# Designing a minibinder against arsenate reductase

The target is arsenate reductase from Pseudomonadota: MKRILFLCTGNSARSQLAEGLMRHMCREQNITYQVASAGVKPEGVDHRVAIVLAENGIDSDDLISQSVDEYQDQHFDVVITLCDKANNECAFFDDSEAFIHWDFKDPKSEEGIDGFRRVFNELKGRIALFLLLNGEDSSDVLGPVELFKVMSDPLRLRILMLLVDEKALSVSDLTSVLEVSQPKVSRHLALLRDSGILQIERQGLWIFYQLSNQLPIWIKHTLDTVRTGNPDIINHEKKLLRHLGIKKKN

The starting binder has 70 residues: QYNLGASKRKRRVLDLLNEIVPGDPEVQALRDAFAEVEANRDVNTFEMDEKRLRLPADLAAFVDRVMHGR

A model of the two together, with the target as the first chain:
């Protein structure tokens, strides 16, 4: 469970908006981060924070303005500073996994609420990107239904089974052993690449396809189980591939 | 460093970058380049494959600057 600290000078505006936003988005996405905020010189929570959060359906009842000294004995995995002063003066968190600086204009420098709305929207984008990149599971990862749809095509299944056994194969290799036209092989390879199951690698002037190095472990195990459970599924292709290896120059 | 994964994940990243730094010419160039690759997904010329290899690295580098800078 990661602990995230938002830090600014007053802990009155930017860091409060950020805490409320990230906590809300984590709840919506079932992300179990602990989110906190603090200030170098706390000034109390600005009343416009609650107004902007409420406009966006975000609860603010738990937000308090407090000194970073309240956290001096605690570890945070990520510390995000929201102003230059906080970034220059914070030494408590030298052992965090990440120390990030997001410089936002202080919305209290403007009258009215428009500055707070602007900072809210800017924070929302950066927090969304942070959660997308650091999330442990995400909805854009290939799910079981999508995996089995991909595998349900006889040609794609044979391509996948060959790549379970072989580290990398070119379009030319696949075309030769599958005995199917290159445009058809290329179309199926594009589908597999775009799904994230396959990646390409360059060796000199040649492009090879392989299973993605970032493939979720359950997908890797599924492919391995299908291969192991169907030992004869690619016998013909493997025979042709060995023949190509004998004739190929290195 | 960043796992940018499937094409739909890269599109989500590009959409968020467009919100974070609206009007940024580098973001627009990345969006245009990824759109070209998408439009030519079945083309396997050397030039297109080179873009497929390079563009994710370019995107990851830009994301890293945004996440650790301004």
């Amino acid at each position: 469970m990661k602990r995230i600290l938002f830090l600014c000078t007053g802990n009155s505006a930017r860091s409060q908006l950020a805490e409320g936003l990230m906590r809300h988005m984590c709840r919506e996405q079932n992300i179990t981060y602990q989110v906190a905020s603090a200030g170098v010189k706390p000034e109390g929570v600005d009343h416009r924070v609650a107004i902007v959060l409420a406009e966006n359906g975000i609860d603010s009842d738990d937000l308090i303005s407090q000194s970073v000294d309240e956290y001096q004995d605690q570890h945070f995995d990520v510390v995000i500073t929201l102003c230059d002063k906080a970034n220059n003066e914070c030494a408590f968190f030298d052992d965090s996994e990440a120390f990030i600086h997001w410089d936002f204009k202080d919305p209290k420098s403007e009258e009215g609420i428009d500055g707070f709305r602007r900072v809210f929207n800017e924070l929302k984008g950066r927090i969304a990107l942070f959660l997308l990149l650091n999330g442990e599971d995400s909805s854009d990862v290939l799910g079981p239904v999508e995996l089995f749809k991909v595998m349900s095509d006889p040609l794609r299944l044979r391509i996948l089974m060959l790549l379970v056994d072989e580290k990398a194969l070119s379009v030319s290799d696949l075309t030769s052993v599958l005995e199917v036209s290159q445009p058809k092989v290329s179309r199926h390879l594009a589908l597999l690449r775009d799904s994230g199951i396959l990646q390409i690698e360059r060796q000199g002037l040649w492009i090879f396809y392989q299973l993605s190095n970032q493939l979720p472990i359950w997908i890797k195990h599924t492919l391995d189980t299908v291969r192991t459970g169907n030992p004869d599924i690619i016998n013909h292709e493997k025979k042709l591939l060995r023949h190509l290896g004998i004739k190929k120059k290195n | 460093q960043y796992n940018l994964g499937a094409s739909k994940r890269k599109r989500r990243v590009l959409d968020l970058l467009n919100e974070i730094v609206p009007g940024d010419p580098e973001v627009q160039a990345l969006r245009d380049a990824f759109a070209e690759v998408e439009a030519n997904r079945d083309v396997n010329t050397f030039e297109m494959d080179e873009k497929r290899l390079r563009l994710p690295a370019d995107l990851a580098a830009f994301v890293d600057r945004v996440m650790h800078g301004r």

All structures and binding outcomes here are predicted by computation, not measured.

## The binder's loops and first helix

Round 1 makes the mutation N44F in the loop between the binder's second and third helices, where N44 hydrogen-bonds to target S186. With this mutation, the complex is predicted to be more stable. F44 lies against target V171, S186, L189 and Y209, and covering this largely nonpolar patch is probably worth more than the hydrogen bond it replaces. The variant becomes the incumbent, the best design so far, on which new mutations are made.

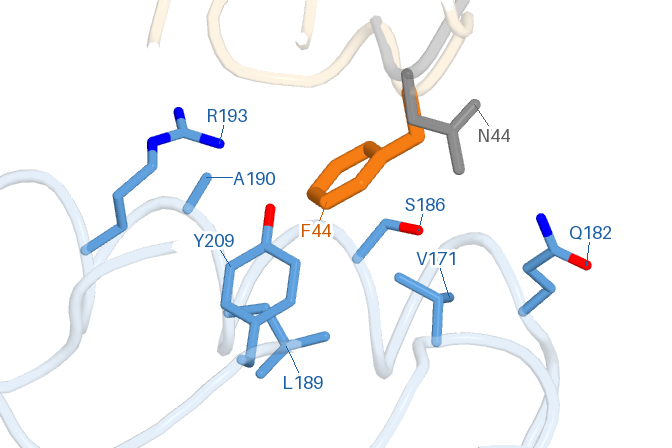
N44F among target V171, S186, L189 and Y209, with the old side chain gray, the new one orange and target residues blue. Here and below, any dashes link polar atoms that lie close in one sampled model; a bond that most other predictions lack is treated as absent in the text.

Round 2 combines N3D, L4F, S7N and K8A. Binder N3 rests on target Q214, L4 grazes target L133 and Q214, S7 shares a backbone hydrogen bond with target D194, and K8 has no lasting partner. Predicted binding after these mutations is worse than the incumbent's. F4 settles on target L133 and N7 adds a hydrogen bond to target D194, but binder R9 loses its salt bridge to target D140. Added contacts evidently do not guarantee a gain, and no single mutation can be blamed.

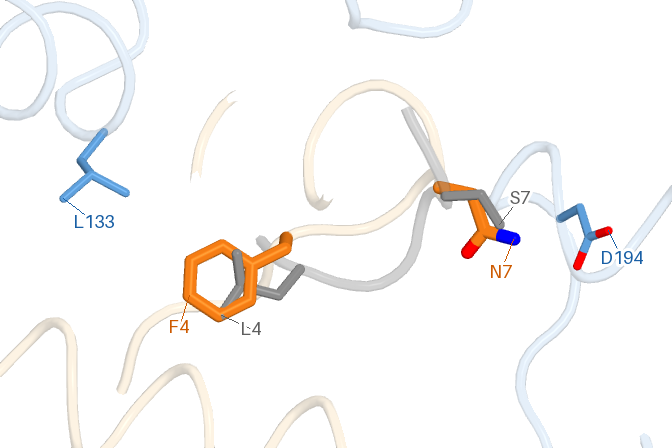
S7N and L4F beside target L133 and D194.

Round 3 introduces G69Y in the binder's tail, where the glycine brushes target H101. The predicted result is poorer binding. Y69 reaches target D103, so the contacts do not explain the loss. The tail may need the flexibility of glycine.

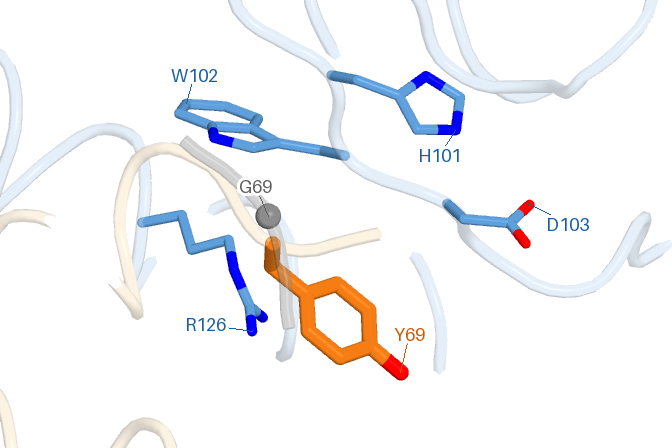
G69Y with target H101, W102, D103 and R126.

Round 4 tests R9T in the first helix. R9 lies against target L132 and forms a salt bridge with target D140. For this variant, predicted affinity stays about level. T9 makes no persistent contact, while binder N3 gains a hydrogen bond to the backbone of target Q214. This particular salt bridge appears dispensable, but the incumbent is kept.

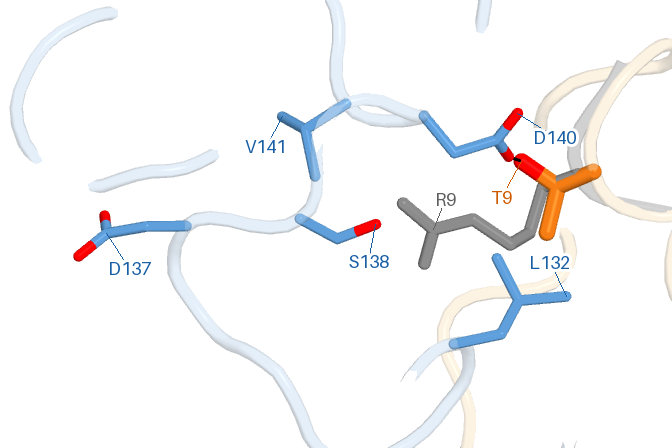
R9T near target L132, D137 and D140.

Round 5 brings together Q1N, R12N, L17I and F44W. Binder Q1 and L17 lightly touch target Q214 and L129, respectively. R12 contacts target L132 and pairs with target D140, while F44 covers the patch around target L189. Relative to the incumbent, predicted binding deteriorates sharply. No reliable bound arrangement emerges, so new contacts cannot be assigned. Loss of the R12 salt bridge and crowding by tryptophan are both possible causes.

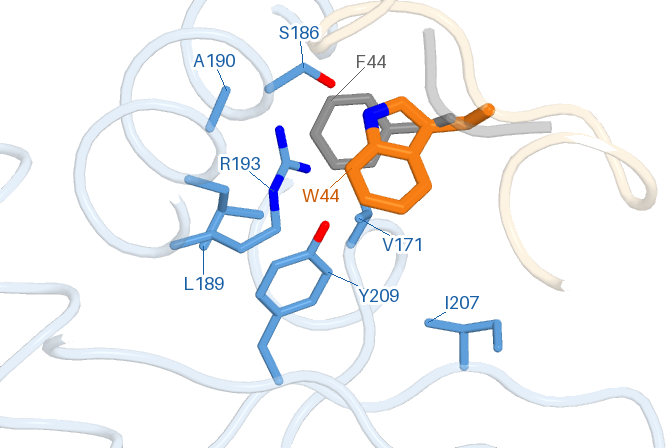
F44W overlaid on the incumbent's pose, with target V171, S186, L189 and Y209.

Round 6 makes A6H, V13Y, F44L and M67L. Binder A6 skims target V141 and D194 to G196, V13 rests on target L129, and F44 occupies its patch. M67 meets target L129 and F130, and its backbone hydrogen-bonds to target W102. The set is a large predicted loss for binding. The binder can no longer be placed with confidence. Reshaping several nonpolar contacts at once may spoil their fit, though the effects cannot be separated.

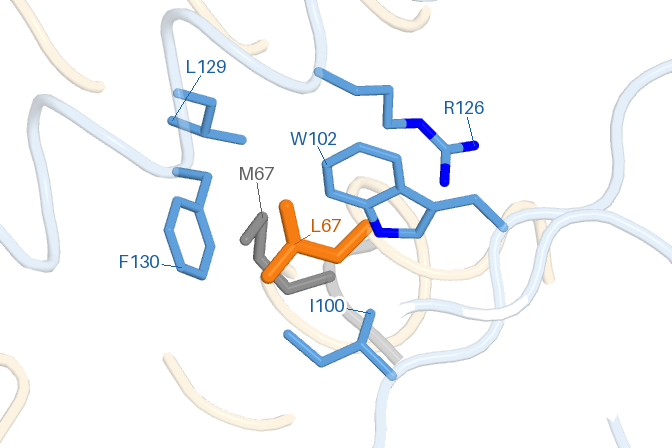
M67L overlaid on the incumbent's pose, with target W102, L129 and F130.

Round 7 applies R9E to the arginine that contacts target L132 and D140. If the binder acquires this mutation, the complex is expected to be far less stable. E9 only grazes those residues. The binder also loses the R12 salt bridge to target D140, the S7 backbone bond to target D194 and the N3 contact with target Q214. Since neutral threonine is tolerated here, the likely cause is repulsion between glutamate and the acidic stretch around target D140. Reversing a charge can cost much more than removing it.

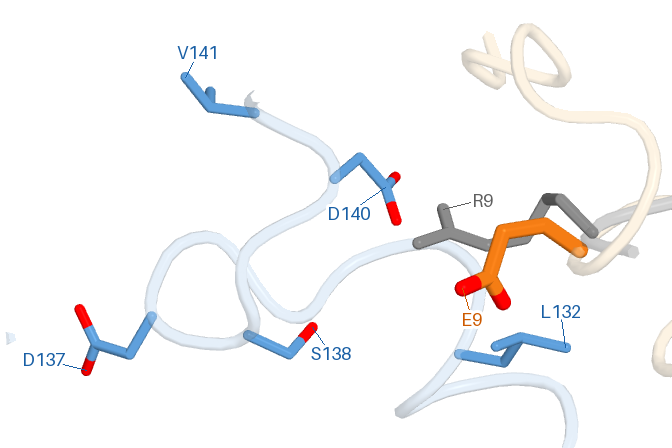
R9E near target L132, D137 and D140.

Round 8 places V13D in the first helix, where valine sits against target L129. Modelled binding after this mutation is far worse than the incumbent's. No dependable pose is found. A plausible reason is that aspartate must shed its surrounding water to meet a leucine surface, which offers its charge nothing in return.

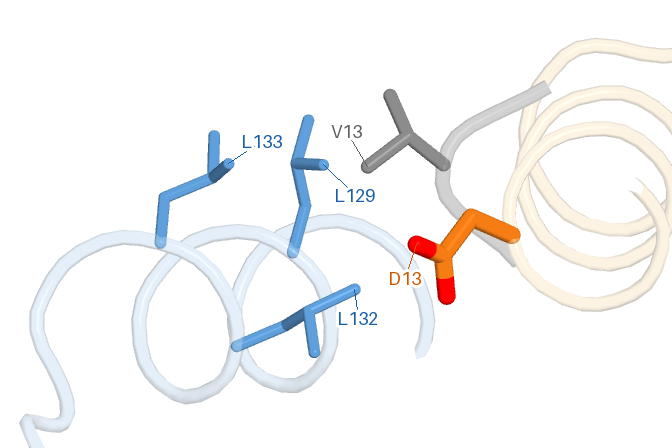
V13D overlaid on the incumbent's pose, with target L129, L132 and L133.

## Around the target helix from S186 to S195

Round 9 combines A6I, D42G, F44A and F46A. Binder A6 lies loosely near target D194, and D42 near target R187 and A190. F44 covers its patch, and F46 leans on target R202. The predicted verdict is poorer binding. A44 retains only target S186, I6 has no steady partner, and G42 and A46 make only glancing contacts. Several contacts near the binder's N-terminus also disappear. Losing the F44 ring is a likely contributor, given round 1, but is not isolated here.

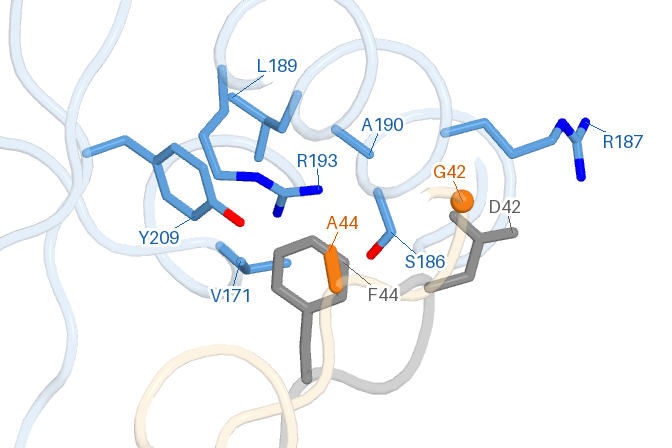
F44A and D42G with target V171, S186, R187, L189 and Y209.

Round 10 makes R41A, F44G, R52W and H68R. Binder R41 forms a backbone hydrogen bond to target R193 and a salt bridge with target D194. F44 fills its usual site, R52 lies against target R193 despite their like charges, and H68 skirts target F99 to H101. For this variant, computed affinity falls steeply. The binder shifts on the target, leaving W52 without a stable contact and the other new residues with only faint ones. Removing both R41 and F44 probably unmoors the loop.

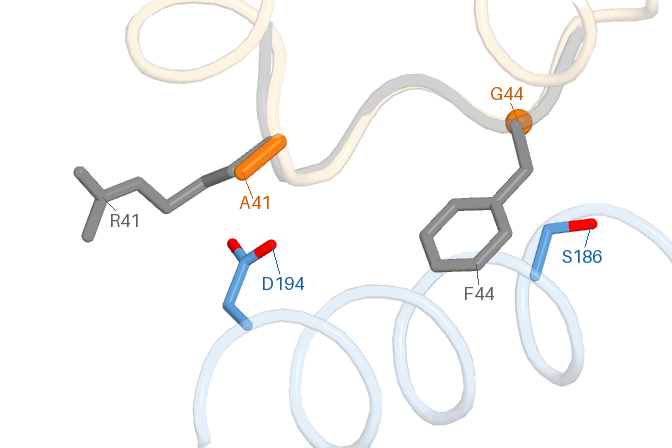
F44G and R41A with target S186 and D194, the incumbent overlaid on the variant's pose.

Round 11 tests S7Y, at the serine whose backbone bonds to that of target D194. Against the incumbent, predicted binding deteriorates greatly. Y7 presses on target D194, but the backbone bond is gone, as is the salt bridge from binder R41 to the same aspartate. The bulky ring seems to displace both polar interactions.

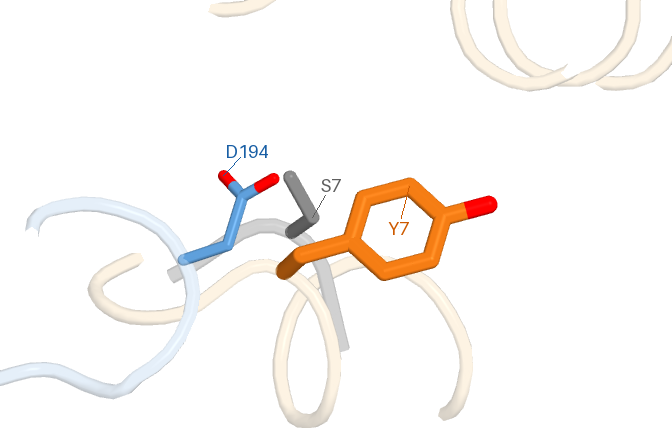
S7Y beside target D194.

## The binder's helices and flanking loops

Round 12 introduces R12S, D42E, L53V and M67E. Binder R12 pairs with target D140, D42 brushes target R187 and A190, L53 rests on target I200 and R202, and M67 meets target W102, L129 and F130. Together the mutations are a large loss for predicted binding. The modelled complex is too uncertain to show contacts. Placing glutamate in the nonpolar site of M67 and removing the R12 salt bridge could each contribute.

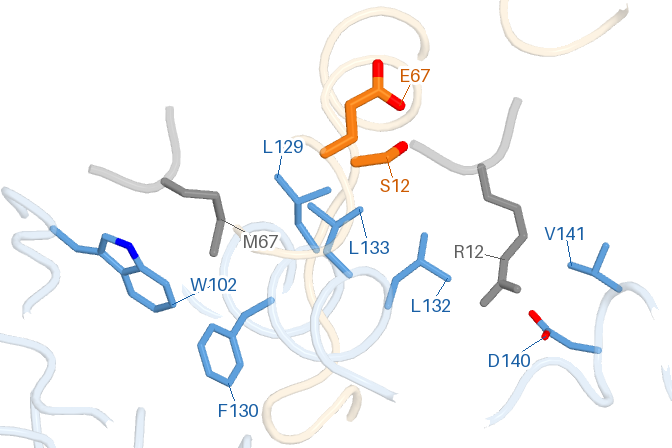
M67E and R12S overlaid on the incumbent's pose, with target W102, F130, L132 and D140.

Round 13 combines R9T, D42Y, F46P and V63A. Binder R9 contacts target L132 and D140, and F46 contacts target R202. D42 only skims target R187 and A190, as V63 does target L133. With these mutations, the complex is predicted to be more stable. T9 hydrogen-bonds to target D140, Y42 lies along target R187 and A190, and A63 nestles against target L133. P46 has no regular partner, and binder V13 gains contact with target L132.

Because R9T alone changes little, the gain probably involves the other mutations. Tyrosine offers a broad surface, and the smaller alanine may let the third helix approach more closely, but neither is tested alone. All four mutations join N44F in the new incumbent.

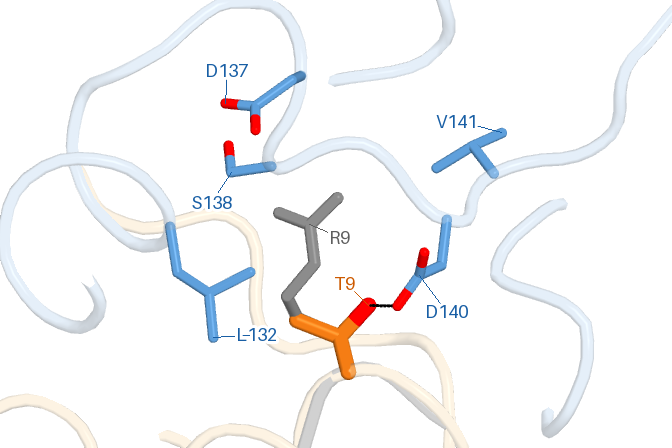
R9T with target L132, S138 and D140.

Round 14 makes Y2Q, Y42F, L53F and M67I. Binder Y2 touches target L133, Y42 touches target R187 and A190, and L53 touches target I200 and R202. M67 lies against target F130 and L133 and bonds through its backbone to target W102. Predicted binding after these mutations is worse than the incumbent's. Q2 adds a hydrogen bond to the backbone of target L133, and F42 keeps the tyrosine's partners. However, F53 loses target R202, and I67 trades target L133 for L129. Shape may matter as much as hydrophobicity along the third helix.

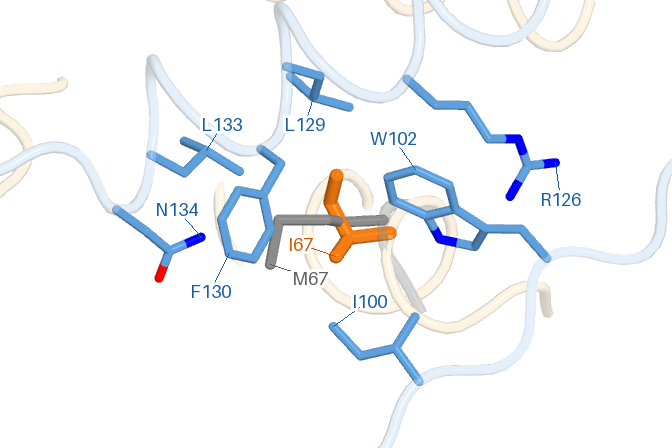
M67I among target W102, L129, F130 and L133.

Round 15 brings in Q1Y, L4W, R12T and L16V. The backbone of binder Q1 bonds to target Q214, and L4 grazes target L133. R12 engages target L132 and D140, while L16 sits on target A128 and L129. The predicted result is much poorer binding. Neither new aromatic residue finds a lasting contact, and T12 loses the salt bridge, although V16 keeps its partners and adds target L132. The S7 backbone bond to target D194 also disappears. Removal of R12 is again a suspect, though again one of several.

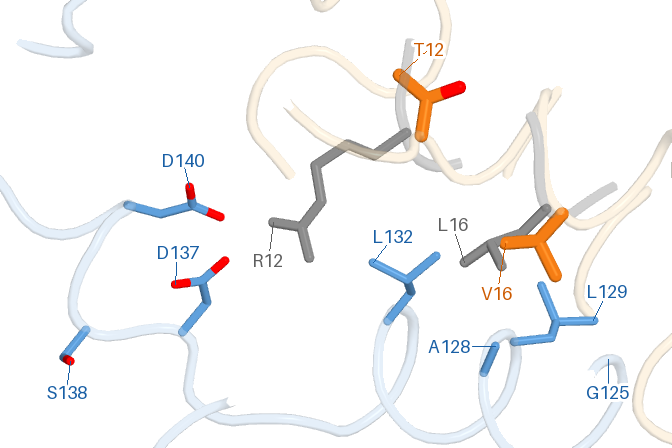
L16V and R12T with target A128, L129, L132 and D140.

Round 16 combines G5Q, R52S, L53V and H68M. Binder G5 lightly touches target R193, D194 and G196. R52 rests on target R193, L53 on target I200 and R202, and H68 on target I100. For this variant, expected affinity falls. Q5 reaches target Q199 and M68 keeps target I100, but S52 scarcely meets target R193 and V53 loses target R202. Binder F44 slips off target V171 and L189, and binder R41 loses its backbone bond. The longer side chains at 52 and 53 may help position that loop, outweighing any relief of charge repulsion.

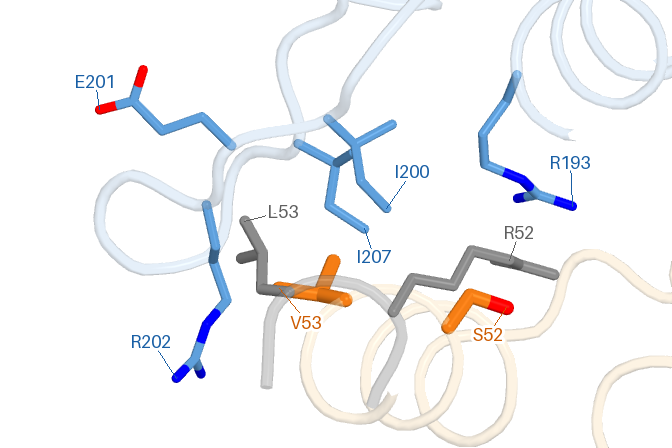
L53V and R52S with target R193, I200 and R202.

Round 17 tests G69S, where the glycine lies loosely against target H101, W102 and R126. Relative to the incumbent, modelled binding deteriorates. S69 makes a backbone hydrogen bond to target R126, and binder M67 and R70 gain contacts, while binder Q1 loses its bond to target Q214. These changes offer no clear explanation. As both serine and tyrosine fare worse, the backbone freedom of glycine may be what counts.

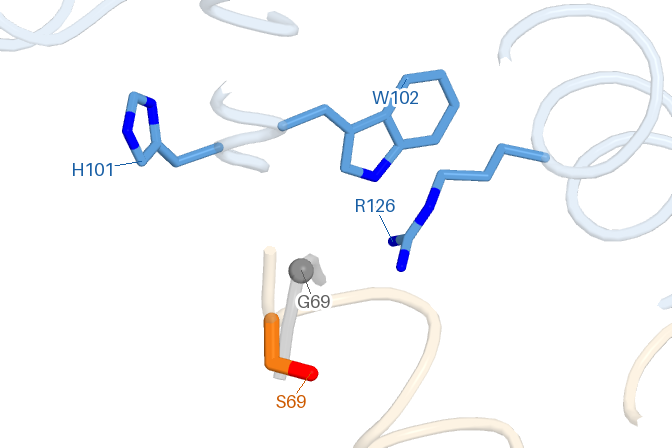
G69S with target H101, W102 and R126.

## The interface as a whole

The best design is the incumbent from round 13, carrying R9T, D42Y, N44F, F46P and V63A. It is predicted to bind far better than the starting binder, and its interface is modelled with confidence.

Its sequence is: QYNLGASKTKRRVLDLLNEIVPGDPEVQALRDAFAEVEANRYVFTPEMDEKRLRLPADLAAFADRVMHGR

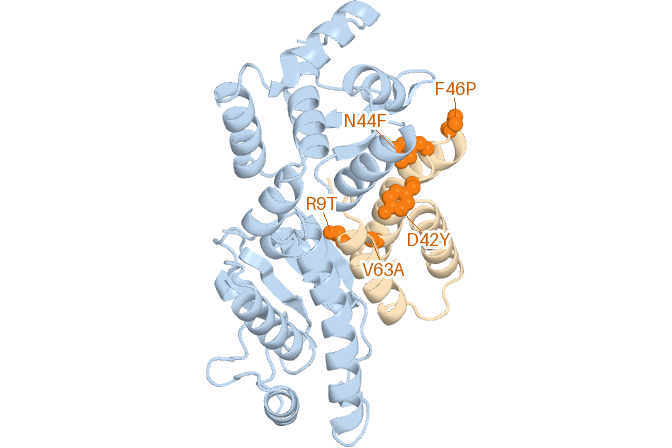
The final complex, with the target pale blue, the binder pale orange and side chains that differ from the start as orange spheres.

The predictions favor a binder that covers two largely nonpolar regions. Around target V171, L189 and Y209, they favor phenylalanine at binder position 44, the only mutation to bring a gain by itself. Along the target helix from G125 to L133, they favor keeping the hydrophobic binder residues V13, L16, I20 and M67. Binder L53 adds a nonpolar contact with target I200 and R202. T9, Y42, P46 and A63 are supported as an improvement only as a group.

Polar contacts center on two target aspartates. At D194, the favored binder has a small serine at 7 and an arginine at 41. At D140, it keeps arginine at 12, although that evidence comes from combined mutations, and accepts either threonine or arginine at 9.

The predictions argue against negative charge at binder positions 9 and 13, a bulky ring at 7, and replacing G69. Less directly, they argue against changing F44 or M67, or shortening R52 and L53. Across these rounds, they seldom favor a new contact that comes at the expense of the established ones.